The target is an extra-cytoplasmic solute receptor.

Target sequence: MHHRPISSSTARTTRRAVLHAALAIPLALGLAGQAAAQSAATAFPSKTIRFVVPYPPGGPTDLMARMLQPELQSRLGVPVVVDNKGGAGGNTGSAEVAKQAPADGHTLLLAASGPMAVNPSLYASMPFNPLTDLAPVIQLSAFPLVLEVHPSLGVKTLAEFLALAKAGKPVLSFASAGNGTPQHLAGELFNTMAGVKMGHIPYRGAGPALNDLIGGQVNVMFDIVGSSLPHIQAGKLIPLAVTSSERAKVLPNVPTMAEAGIAGYQITGWHGIAVRAGTPQATIDKLNATVNAIFKDPAFRTKWEAIGTPVVAGNAADFGALIKADAQRLGKLVRDAGVTVD

Starting minibinder: MSEYLKELIEENEEMLEEFLEENPDFDLDEFAERFQSLLEKLVDAETLEEIEAVIEEIKEFFEEYGDDGIEVMNIFAGDEEFGQLWGYLYEILK

Modelled complex:
Amino acid sequence: MHHRPISSSTARTTRRAVLHAALAIPLALGLAGQAAAQSAATAFPSKTIRFVVPYPPGGPTDLMARMLQPELQSRLGVPVVVDNKGGAGGNTGSAEVAKQAPADGHTLLLAASGPMAVNPSLYASMPFNPLTDLAPVIQLSAFPLVLEVHPSLGVKTLAEFLALAKAGKPVLSFASAGNGTPQHLAGELFNTMAGVKMGHIPYRGAGPALNDLIGGQVNVMFDIVGSSLPHIQAGKLIPLAVTSSERAKVLPNVPTMAEAGIAGYQITGWHGIAVRAGTPQATIDKLNATVNAIFKDPAFRTKWEAIGTPVVAGNAADFGALIKADAQRLGKLVRDAGVTVD
Amino acid sequence: MSEYLKELIEENEEMLEEFLEENPDFDLDEFAERFQSLLEKLVDAETLEEIEAVIEEIKEFFEEYGDDGIEVMNIFAGDEEFGQLWGYLYEILK
């Protein structure tokens, strides 16, 4: 009680009231307060914005950030600098924003589903908590997978595939890019939600897995739509369902898992923008509105879609709900399946 | 060559070595460097006209390399993020 300079706070208020009996002093304080409030209302952005990308330069996430950088700079009126901070599956750069950046909106994270939703369950320890240490701004991308089969399996629909998988004669197996990969998690989620027990064959990358699938050494895979699209179009692989909530534009005749009878199945990779938790809501709203405006530009949309990301856009609350839902559901899946990063 | 493309080549070394044994005249490094340069040019394009011109340059690039270029891209598409990029780009090239 006697250590708080309580007197200074109370004294400032009391001294203002006591010392400023004249009309001129209350008017001067009013003008200063009004100027301070106007300055605070226009404070963001007030300096260079750092756009942290938690992956190496030259890759798709770096391209996303570098496409957005000049548009953000032009619309926000301050320099925007892309800063690549790779390491630990994206955890290193994400932790810098989550734990070290000021909560003032001048440090953006290119948030990815790995560090934000999957890695907390894959890694023995995490340098940050994505749900408490970061605030969502906007989703930028979504990339679905496709359940696909070699033609020799003799099925052309998810319904036929489910019948074969449930019969268990033979017991089916699905290939993946390795333990903890999106391909692995998509197959484990399918086992759980469809009530089947496919075996898992981990490869040392999606390329070797896909090569064996095309050659017929394995018959089932959940693969990134983009990776498989050329082979699907060449008739080498039969697509049965996509893993997204909506159909992929490049596979318009391939149903979603939900459409084909597995209600509630969803697994996609995604990217977005996040800032440090505690960033003012008005700052988050301005960042969200700015990015949504960028995505309304037809030239920008053309360029954005050419690098393999459909325009997603939307509000911060929907992105926050996606992060939370994925962290809970995929985290449980990873733990229950015993998936580890090795 | 970018750090990312170097990592893609290293991650796919076995499949790329098999490809190069079958296609000994294919210059992988030149292919990768030219592709990276086109992606950088796409990022730098600002107007719809400029963007469409770069997309046409990318089409011409893949016409020059033919099926061998497509096969190298399919190998790189084993990487999840690159696979996303390649699938949508492949659709544009058709």
């Amino acid at each position: 009680m006697h250590h708080r300079p309580i007197s200074s706070s109370t004294a400032r208020t009391t001294r203002r009231a006591v010392l400023h009996a004249a009309l001129a002093i209350p008017l001067a304080l009013g003008l200063a307060g009004q100027a301070a409030a106007q300055s605070a209302a226009t404070a963001f952005p007030s300096k260079t914005i750092r756009f942290v990308v938690p992956y190496p330069p030259g890759g798709p996430t770096d391209l996303m950030a570098r496409m957005l950088q000049p548009e953000l700079q032009s619309r926000l009126g301050v320099p925007v600098v892309v800063d690549n901070k790779g390491g630990a599956g994206g955890n290193t750069g994400s932790a810098e924003v989550a734990k070290q950046a000021p909560a003032d909106g001048h440090t953006l994270l290119l948030a990815a589903s790995g560090p934000m939703a999957v890695n907390p369950s894959l890694y023995a320890s995490m340098p940050f908590n994505p749900l408490t240490d970061l605030a969502p701004v906007i989703q930028l991308s979504a990339f679905p997978l496709v359940l696909e089969v070699h033609p020799s399996l003799g099925v052309k629909t998810l319904a036929e595939f489910l019948a074969l998988a449930k019969a268990g004669k033979p017991v089916l197996s699905f290939a993946s890019a390795g333990n903890g990969t999106p391909q692995h998690l998509a197959g484990e989620l399918f086992n759980t939600m469809a009530g089947v027990k496919m075996g898992h064959i981990p490869y040392r990358g999606a390329g070797p897995a896909l090569n064996d699938l095309i050659g017929g050494q394995v018959n089932v895979m959940f693969d990134i739509v983009g990776s498989s699209l050329p082979h699907i179009q060449a008739g080498k692989l039969i697509p049965l369902a996509v893993t997204s909530s909506e159909r992929a534009k490049v596979l318009p005749n391939v149903p979603t898992m939900a459409e084909a009878g597995i209600a509630g199945y969803q697994i996609t990779g995604w990217h977005g923008i996040a800032v440090r938790a505690g960033t003012p809501q008005a700052t988050i709203d301005k960042l969200n509105a700015t990015v949504n405006a960028i995505f309304k530009d037809p030239a920008f949309r053309t360029k954005w879609e050419a690098i393999g990301t459909p325009v997603v856009a939307g509000n911060a609350a929907d992105f926050g709900a996606l992060i939370k839902a994925d962290a809970q559901r995929l985290g449980k899946l990873v733990r229950d399946a015993g998936v580890t990063v090795d | 060559m970018s750090e990312y493309l170097k990592e893609l080549i290293e991650e796919n070394e076995e499949m790329l070595e098999e490809f190069l044994e079958e296609n000994p005249d294919f210059d992988l490094d030149e292919f990768a460097e030219r592709f990276q340069s086109l992606l950088e040019k796409l990022v730098d394009a600002e107007t719809l006209e400029e963007i469409e011109a770069v997309i046409e340059e990318i089409k011409e690039f893949f016409e020059e390399y033919g099926d061998d270029g497509i096969e190298v891209m399919n190998i790189f598409a084993g990487d999840e993020e690159f696979g996303q990029l390649w699938g949508y780009l492949y659709e544009i090239l058709k």

Every structure and binding change here comes from a computational model assessing predicted interfaces; none is measured.

## Mutant 1

Problem: The starting design is our first template. Its Leu48 touches target Ala299 and Thr302, Glu80 meets target Pro182 and Ile224, Glu81 touches target Pro60 and hydrogen-bonds to His271, and Tyr88 rests on target Val250, Gly308 and Pro310. Does putting threonine in place of Leu48, arginine of Glu80, alanine of Glu81 and proline of Tyr88 favour binding?

Solution: It disfavours predicted binding. Arg80 keeps the old contacts, but Thr48 only grazes Ala299, Ala81 loses the hydrogen bond and Pro88 retains just Gly308. The missing bond and a proline within a helix are plausible causes.

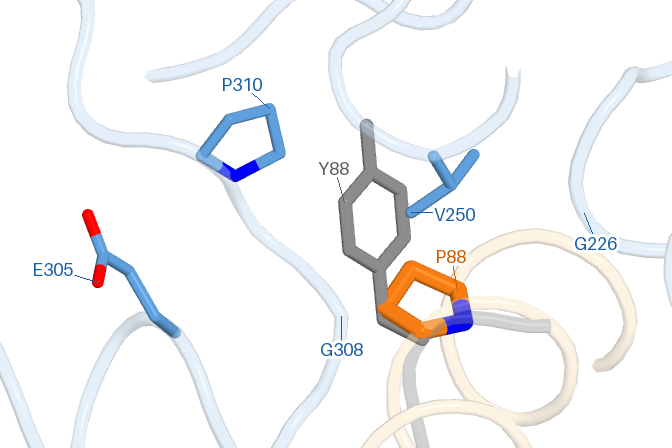
Proline in place of Tyr88 near target Val250, Gly308 and Pro310, with the old side chain gray, the new orange and the target blue. Each close-up shows one of several predicted models, with close polar atoms joined by dashes; the discussion ignores those that don't recur across predictions.

## Mutant 2

Problem: Binder Tyr4 lies against the target's Gly58, Gly59 and Pro60. True or false: tryptophan in place of Tyr4 would cost some binding.

Solution: True, predicted binding falls. Trp4 keeps those contacts and adds a backbone hydrogen bond to target Pro57, but binder Ala77 loses its bond to target Ser227. The larger ring may nudge the binder out of position.

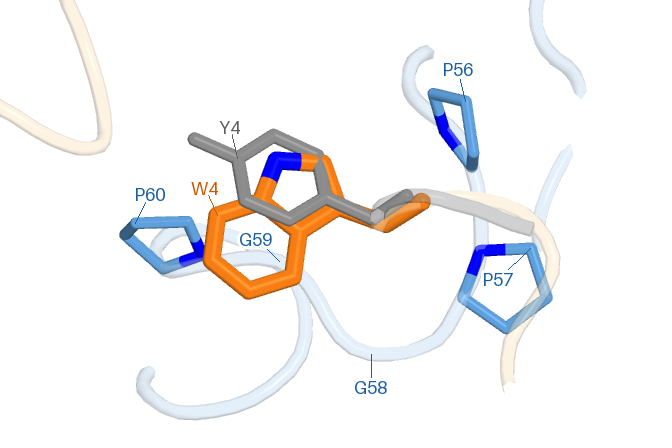
Tryptophan in place of Tyr4, beside target Pro56 through Pro60.

## Mutant 3

Problem: Binder Leu39 touches target Leu63; Val43 contacts target Leu63, Arg66, Met67 and Lys303; Ile55 grazes target Thr302 and Ala306; and Glu81 bonds to target His271. Is the binder stronger or weaker with isoleucine in place of both Leu39 and Val43, valine of Ile55 and asparagine of Glu81?

Solution: Far weaker, the model predicts. Both isoleucines preserve their contacts, but Val55 has no steady partner and Asn81 loses the His271 bond, perhaps because it is shorter and uncharged.

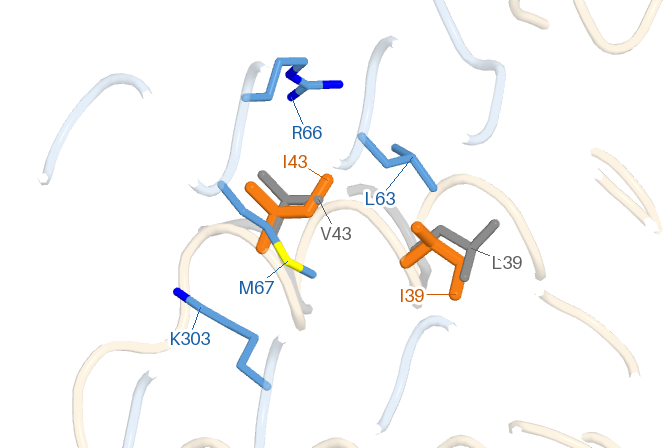
Isoleucine in place of Leu39 and Val43, near target Leu63, Arg66 and Met67.

## Mutant 4

Problem: Binder Glu7 and Thr47 brush target Pro56 and Ala299, respectively, while the backbones of Ala45 and Gly83 bond to target Lys303 and Ser227. Can you tell whether valine in place of Glu7, glutamine of Ala45, phenylalanine of Thr47 and tyrosine of Gly83 improve or worsen binding?

Solution: They greatly worsen predicted binding, and the model cannot place the binder reliably. Tyrosine may not fit where glycine approaches so closely, though no contacts are available to confirm this.

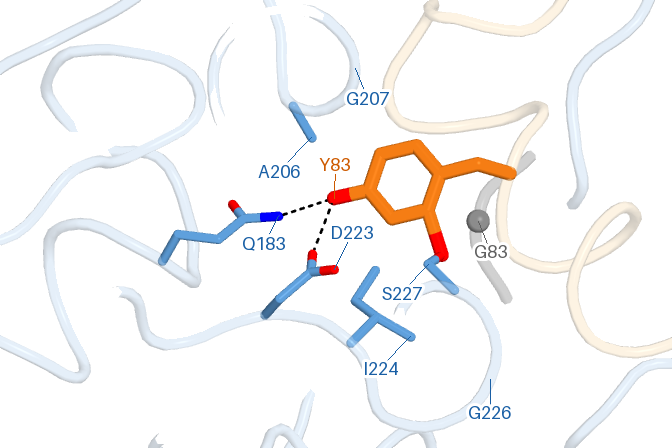
Tyrosine in place of Gly83, with target Ile224 and Ser227.

## Mutant 5

Problem: Binder Glu7 grazes target Pro56, Met15 rests on target Gly207, Pro208 and Asn211, Leu39 meets target Leu63, and Leu85 meets target Ile307. Consider whether isoleucine in place of Glu7, asparagine of Met15, aspartate of Leu39 and tryptophan of Leu85 favour or disfavour binding.

Solution: They strongly disfavour modelled binding. Ile7 settles on Pro56 and Trp85 reaches target Pro60, Met64 and Phe143, among others. However, Asn15 makes only faint contact, and binder Ala77, Glu81 and Gln84 lose their original hydrogen bonds. Tryptophan's bulk may disturb the fit, and Asp39 puts a charge against hydrophobic Leu63.

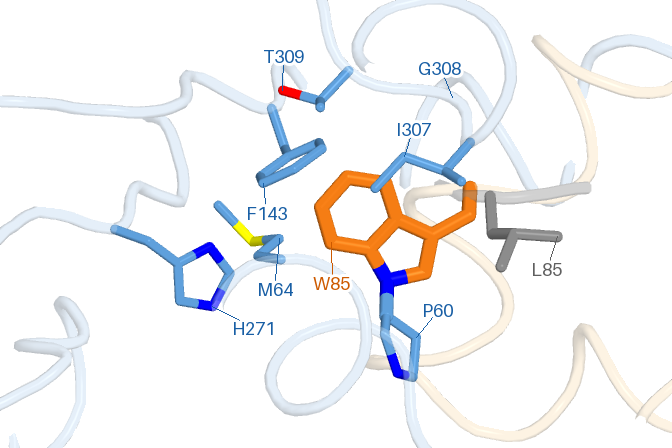
Tryptophan in place of Leu85, among target Pro60, Met64, Phe143 and Ile307.

## Mutant 6

Problem: Binder Val43 sits against the target's Leu63 helix and bonds to Lys303, Leu48 and Ile51 touch target Ala299 and Thr302, and Gln84 contacts target Phe143 and bonds to Gly308. True or false: tryptophan in place of Val43, tyrosine of Leu48, threonine of Ile51 and valine of Gln84 would cost binding.

Solution: True, and the predicted loss is large. No dependable arrangement emerges, so contacts cannot explain it. Crowding at position 43 is one possibility.

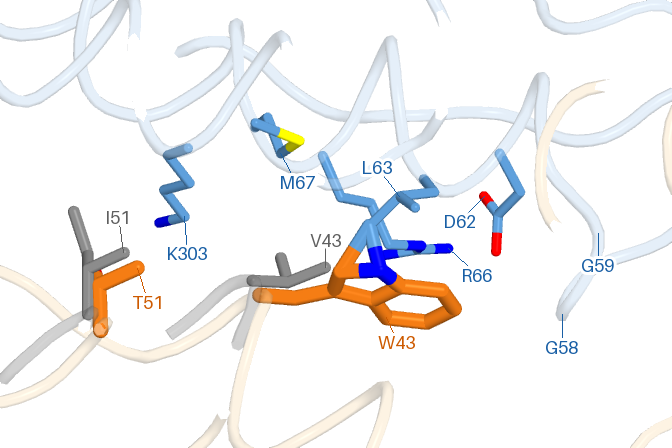
Tryptophan in place of Val43 and threonine of Ile51, with target Leu63, Met67 and Lys303.

## Mutant 7

Problem: Binder Ala77 bonds to target Ser227, Glu80 touches target Pro182 and Ile224, Phe82 skims target Pro60, and Tyr88 covers target Val250, Gly308 and Pro310. Is a mutant with glycine in place of Ala77, glutamine of Glu80, arginine of Phe82 and isoleucine of Tyr88 stronger or weaker than the template?

Solution: Much weaker in the prediction. The binder shifts: Gly77 loses Ser227, Gln80 loses Ile224, Arg82 stays marginal, and Ile88 meets target Phe143, Ile307 and Gly308. Flexible glycine or newly charged Arg82 could be unsettling the helices.

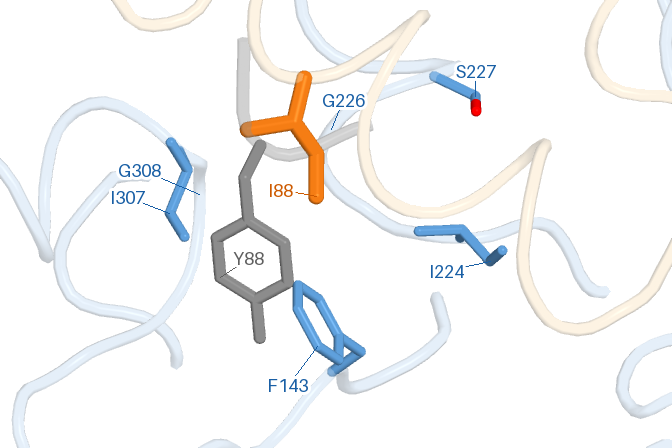
Isoleucine in place of Tyr88 near target Phe143, Ile307 and Gly308, with the old binder overlaid on the new pose.

## Mutant 8

Problem: Binder Leu85, in the fifth helix, leans on target Ile307. Does methionine in place of Leu85 improve or worsen binding?

Solution: It improves predicted binding. Met85 keeps Ile307 and also reaches target Pro60. Its flexible, unbranched chain probably bridges these hydrophobic surfaces without tryptophan's bulk. This mutant becomes the template.

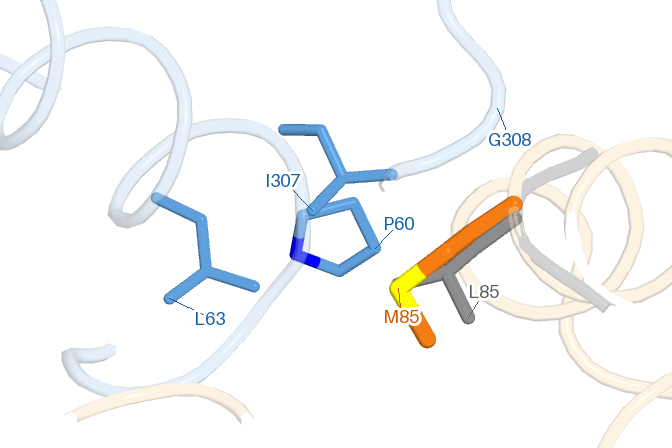
Methionine in place of Leu85, with target Pro60 and Ile307.

## Mutant 9

Problem: Binder Ser2 brushes target Pro57 and Gly58, Leu42 contacts target Met67 and Lys303, Ile55 touches target Ala306, and Gly83 bonds to target Ser227. Do threonine in place of Ser2, glutamate of Leu42, methionine of Ile55 and asparagine of Gly83 favour or disfavour binding?

Solution: They sharply disfavour computed binding. Thr2 settles on Gly58, and Asn83 bonds to target Gln183, Asp223 and Ser227. But the backbone-to-backbone link to Ser227 disappears, as does binder Ala77's bond there, while Glu42 loses Met67 and Met55 loses Ala306. New polar contacts apparently cannot replace the original close fit.

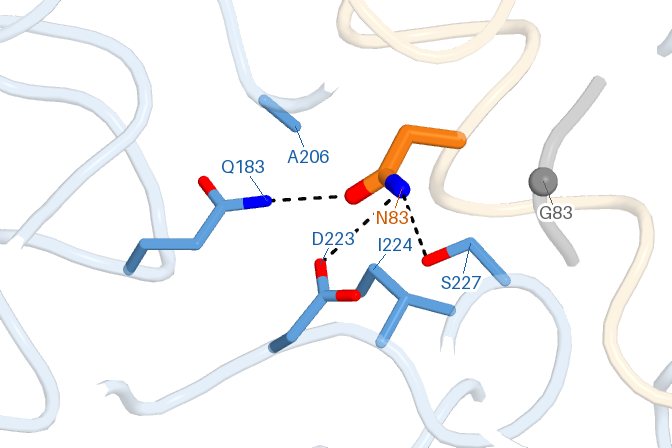
Asparagine in place of Gly83, near target Gln183, Asp223 and Ser227.

## Mutant 10

Problem: Binder Glu91 touches target Leu229 and Val250 and hydrogen-bonds to Gln233. True or false: histidine in place of Glu91 would cost binding.

Solution: False; predicted binding is about the same. His91 keeps only Val250, and binder Lys94 also loses its Gln233 bond, suggesting these bonds contribute little. The template keeps Glu91.

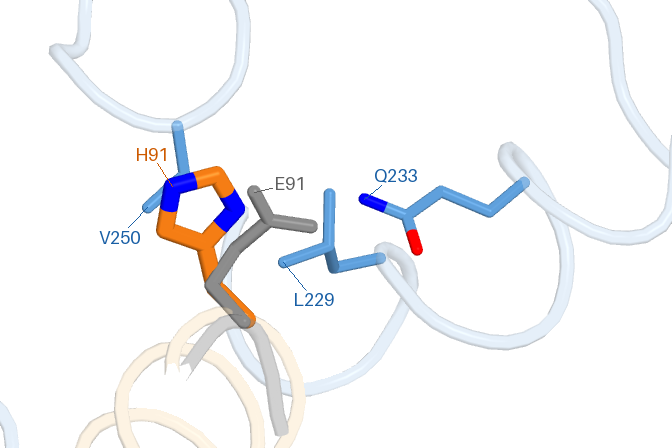
Histidine in place of Glu91, with target Leu229, Gln233 and Val250.

## Mutant 11

Problem: Binder Asn74 rests against target His231. Does tyrosine in place of Asn74 make a stronger or weaker binder?

Solution: A far weaker one, by prediction. Tyr74 adds target Pro230, but binder Leu42, Ile51 and Met85 lose target Met67, Thr302 and Pro60, respectively. The ring may lever other parts of the interface apart.

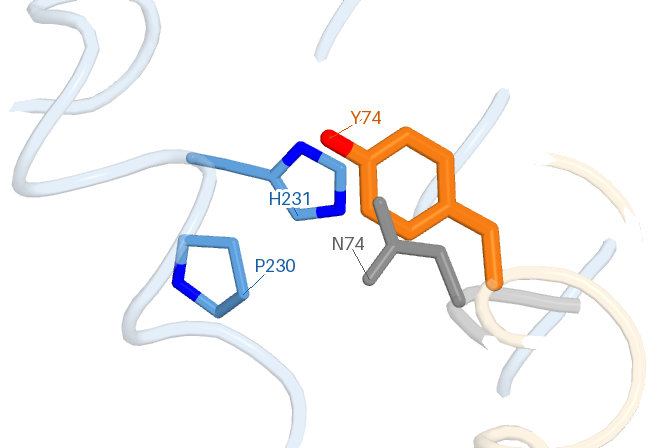
Tyrosine in place of Asn74, beside target Pro230 and His231.

## Mutant 12

Problem: Binder Leu5 has no consistent target contact, Glu40 grazes target Arg66, Leu48 touches target Ala299 and Thr302, and Tyr88 covers target Val250, Gly308 and Pro310. Can you tell whether phenylalanine in place of Leu5, aspartate of Glu40, glutamate of Leu48 and glycine of Tyr88 improve or worsen binding?

Solution: They improve modelled binding. Asp40 forms a salt bridge with Arg66, Phe5 brushes target Gly58, Glu48 keeps Ala299, and Gly88 makes only light contact. The salt bridge is a plausible contributor, though no substitution is tested alone. All four join the template.

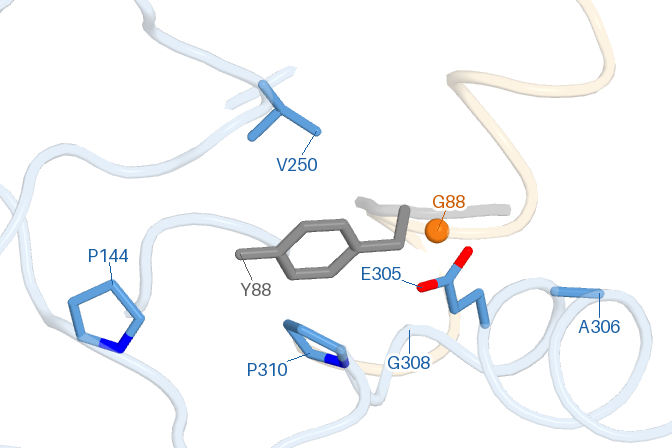
Glycine in place of Tyr88, near target Val250, Gly308 and Pro310.

## Mutant 13

Problem: Binder Met15 contacts target Gly207, Pro208 and Asn211; Gln84 touches target Phe143 and bonds to Gly308; Leu89 skims target Ala306; and Glu91 bonds to target Gln233. Consider whether tyrosine in place of Met15, leucine of Gln84, tryptophan of Leu89 and aspartate of Glu91 favour or disfavour binding.

Solution: They heavily disfavour predicted binding. Trp89 gains a bond to Ala306, but Tyr15 loses Gly207, Leu84 loses the Gly308 bond and Asp91 hardly reaches the target. Since histidine at 91 does without the Gln233 bond, the other substitutions seem likelier causes.

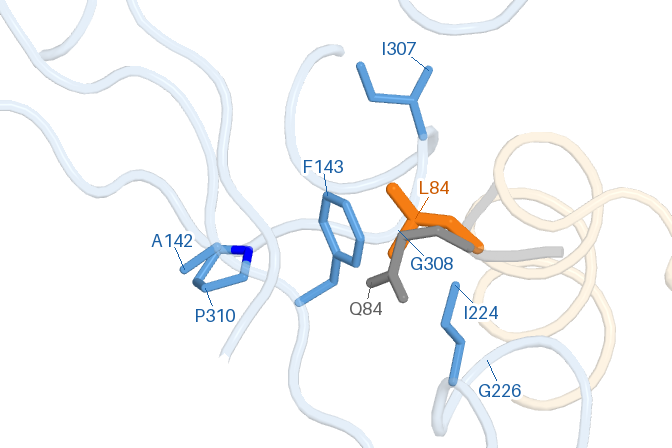
Leucine in place of Gln84, with target Phe143 and Gly308.

## Mutant 14

Problem: Binder Glu91 still contacts target Leu229, Val250 and Gln233. True or false: tyrosine in place of Glu91 would cost binding.

Solution: False; computed binding is roughly unchanged. Tyr91, like histidine, retains only Val250, again suggesting a tolerant position. The template stays as it is.

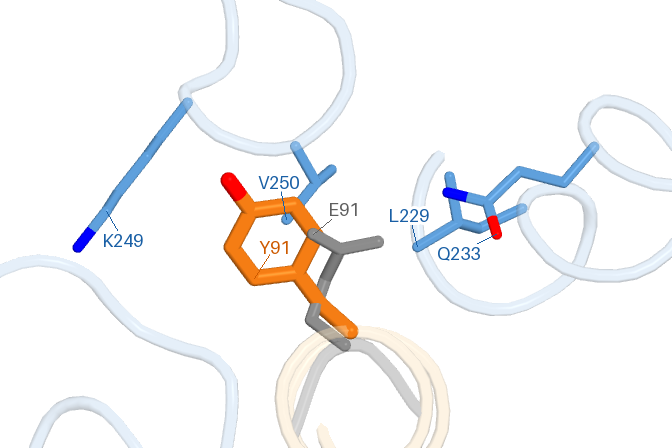
Tyrosine in place of Glu91, near target Leu229, Gln233 and Val250.

## What the predictions favour

The best design is mutant 12, predicted to bind far better than the start. It carries Phe5, Asp40, Glu48, Met85 and Gly88.

Final sequence: MSEYFKELIEENEEMLEEFLEENPDFDLDEFAERFQSLLDKLVDAETEEEIEAVIEEIKEFFEEYGDDGIEVMNIFAGDEEFGQMWGGLYEILK

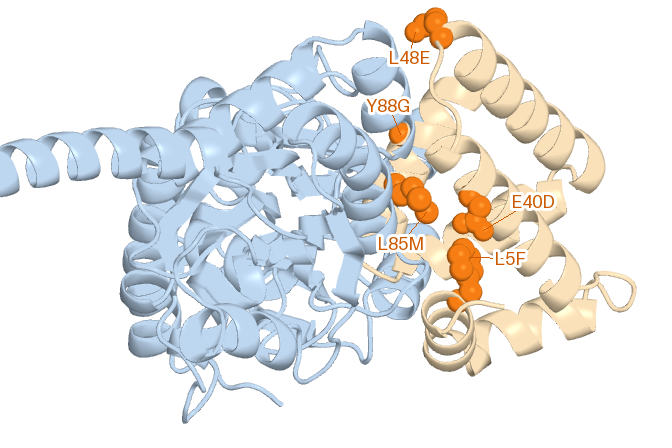
The final complex, with the target pale blue, the binder pale orange and substituted side chains as orange spheres.

The predictions favour moderately sized hydrophobic side chains: binder Leu39, Leu42 and Val43 against target Leu63 and Met67, Met15 against target Pro208, and Met85 between target Pro60 and Ile307. Met85 is the only gain isolated by a single substitution.

Polar contacts appear to position this packing. The favoured design pairs binder Asp40 with target Arg66, Glu81 with target His271 and Gln84 with the target's Gly308 backbone. Small binder residues, Ala77 and Gly83, bond to target Ser227 through their backbones. Evidence for these preferences comes from combined substitutions, so it is less certain.

Binder position 91 tolerates histidine or tyrosine, and position 88 can do without its ring, at least alongside the other retained substitutions. The predictions discourage more bulk at binder positions 4 and 74, probably also at 83, and more tentatively charges at 39 and 42. An added contact can come at the expense of contacts elsewhere, so judge each substitution across the whole interface.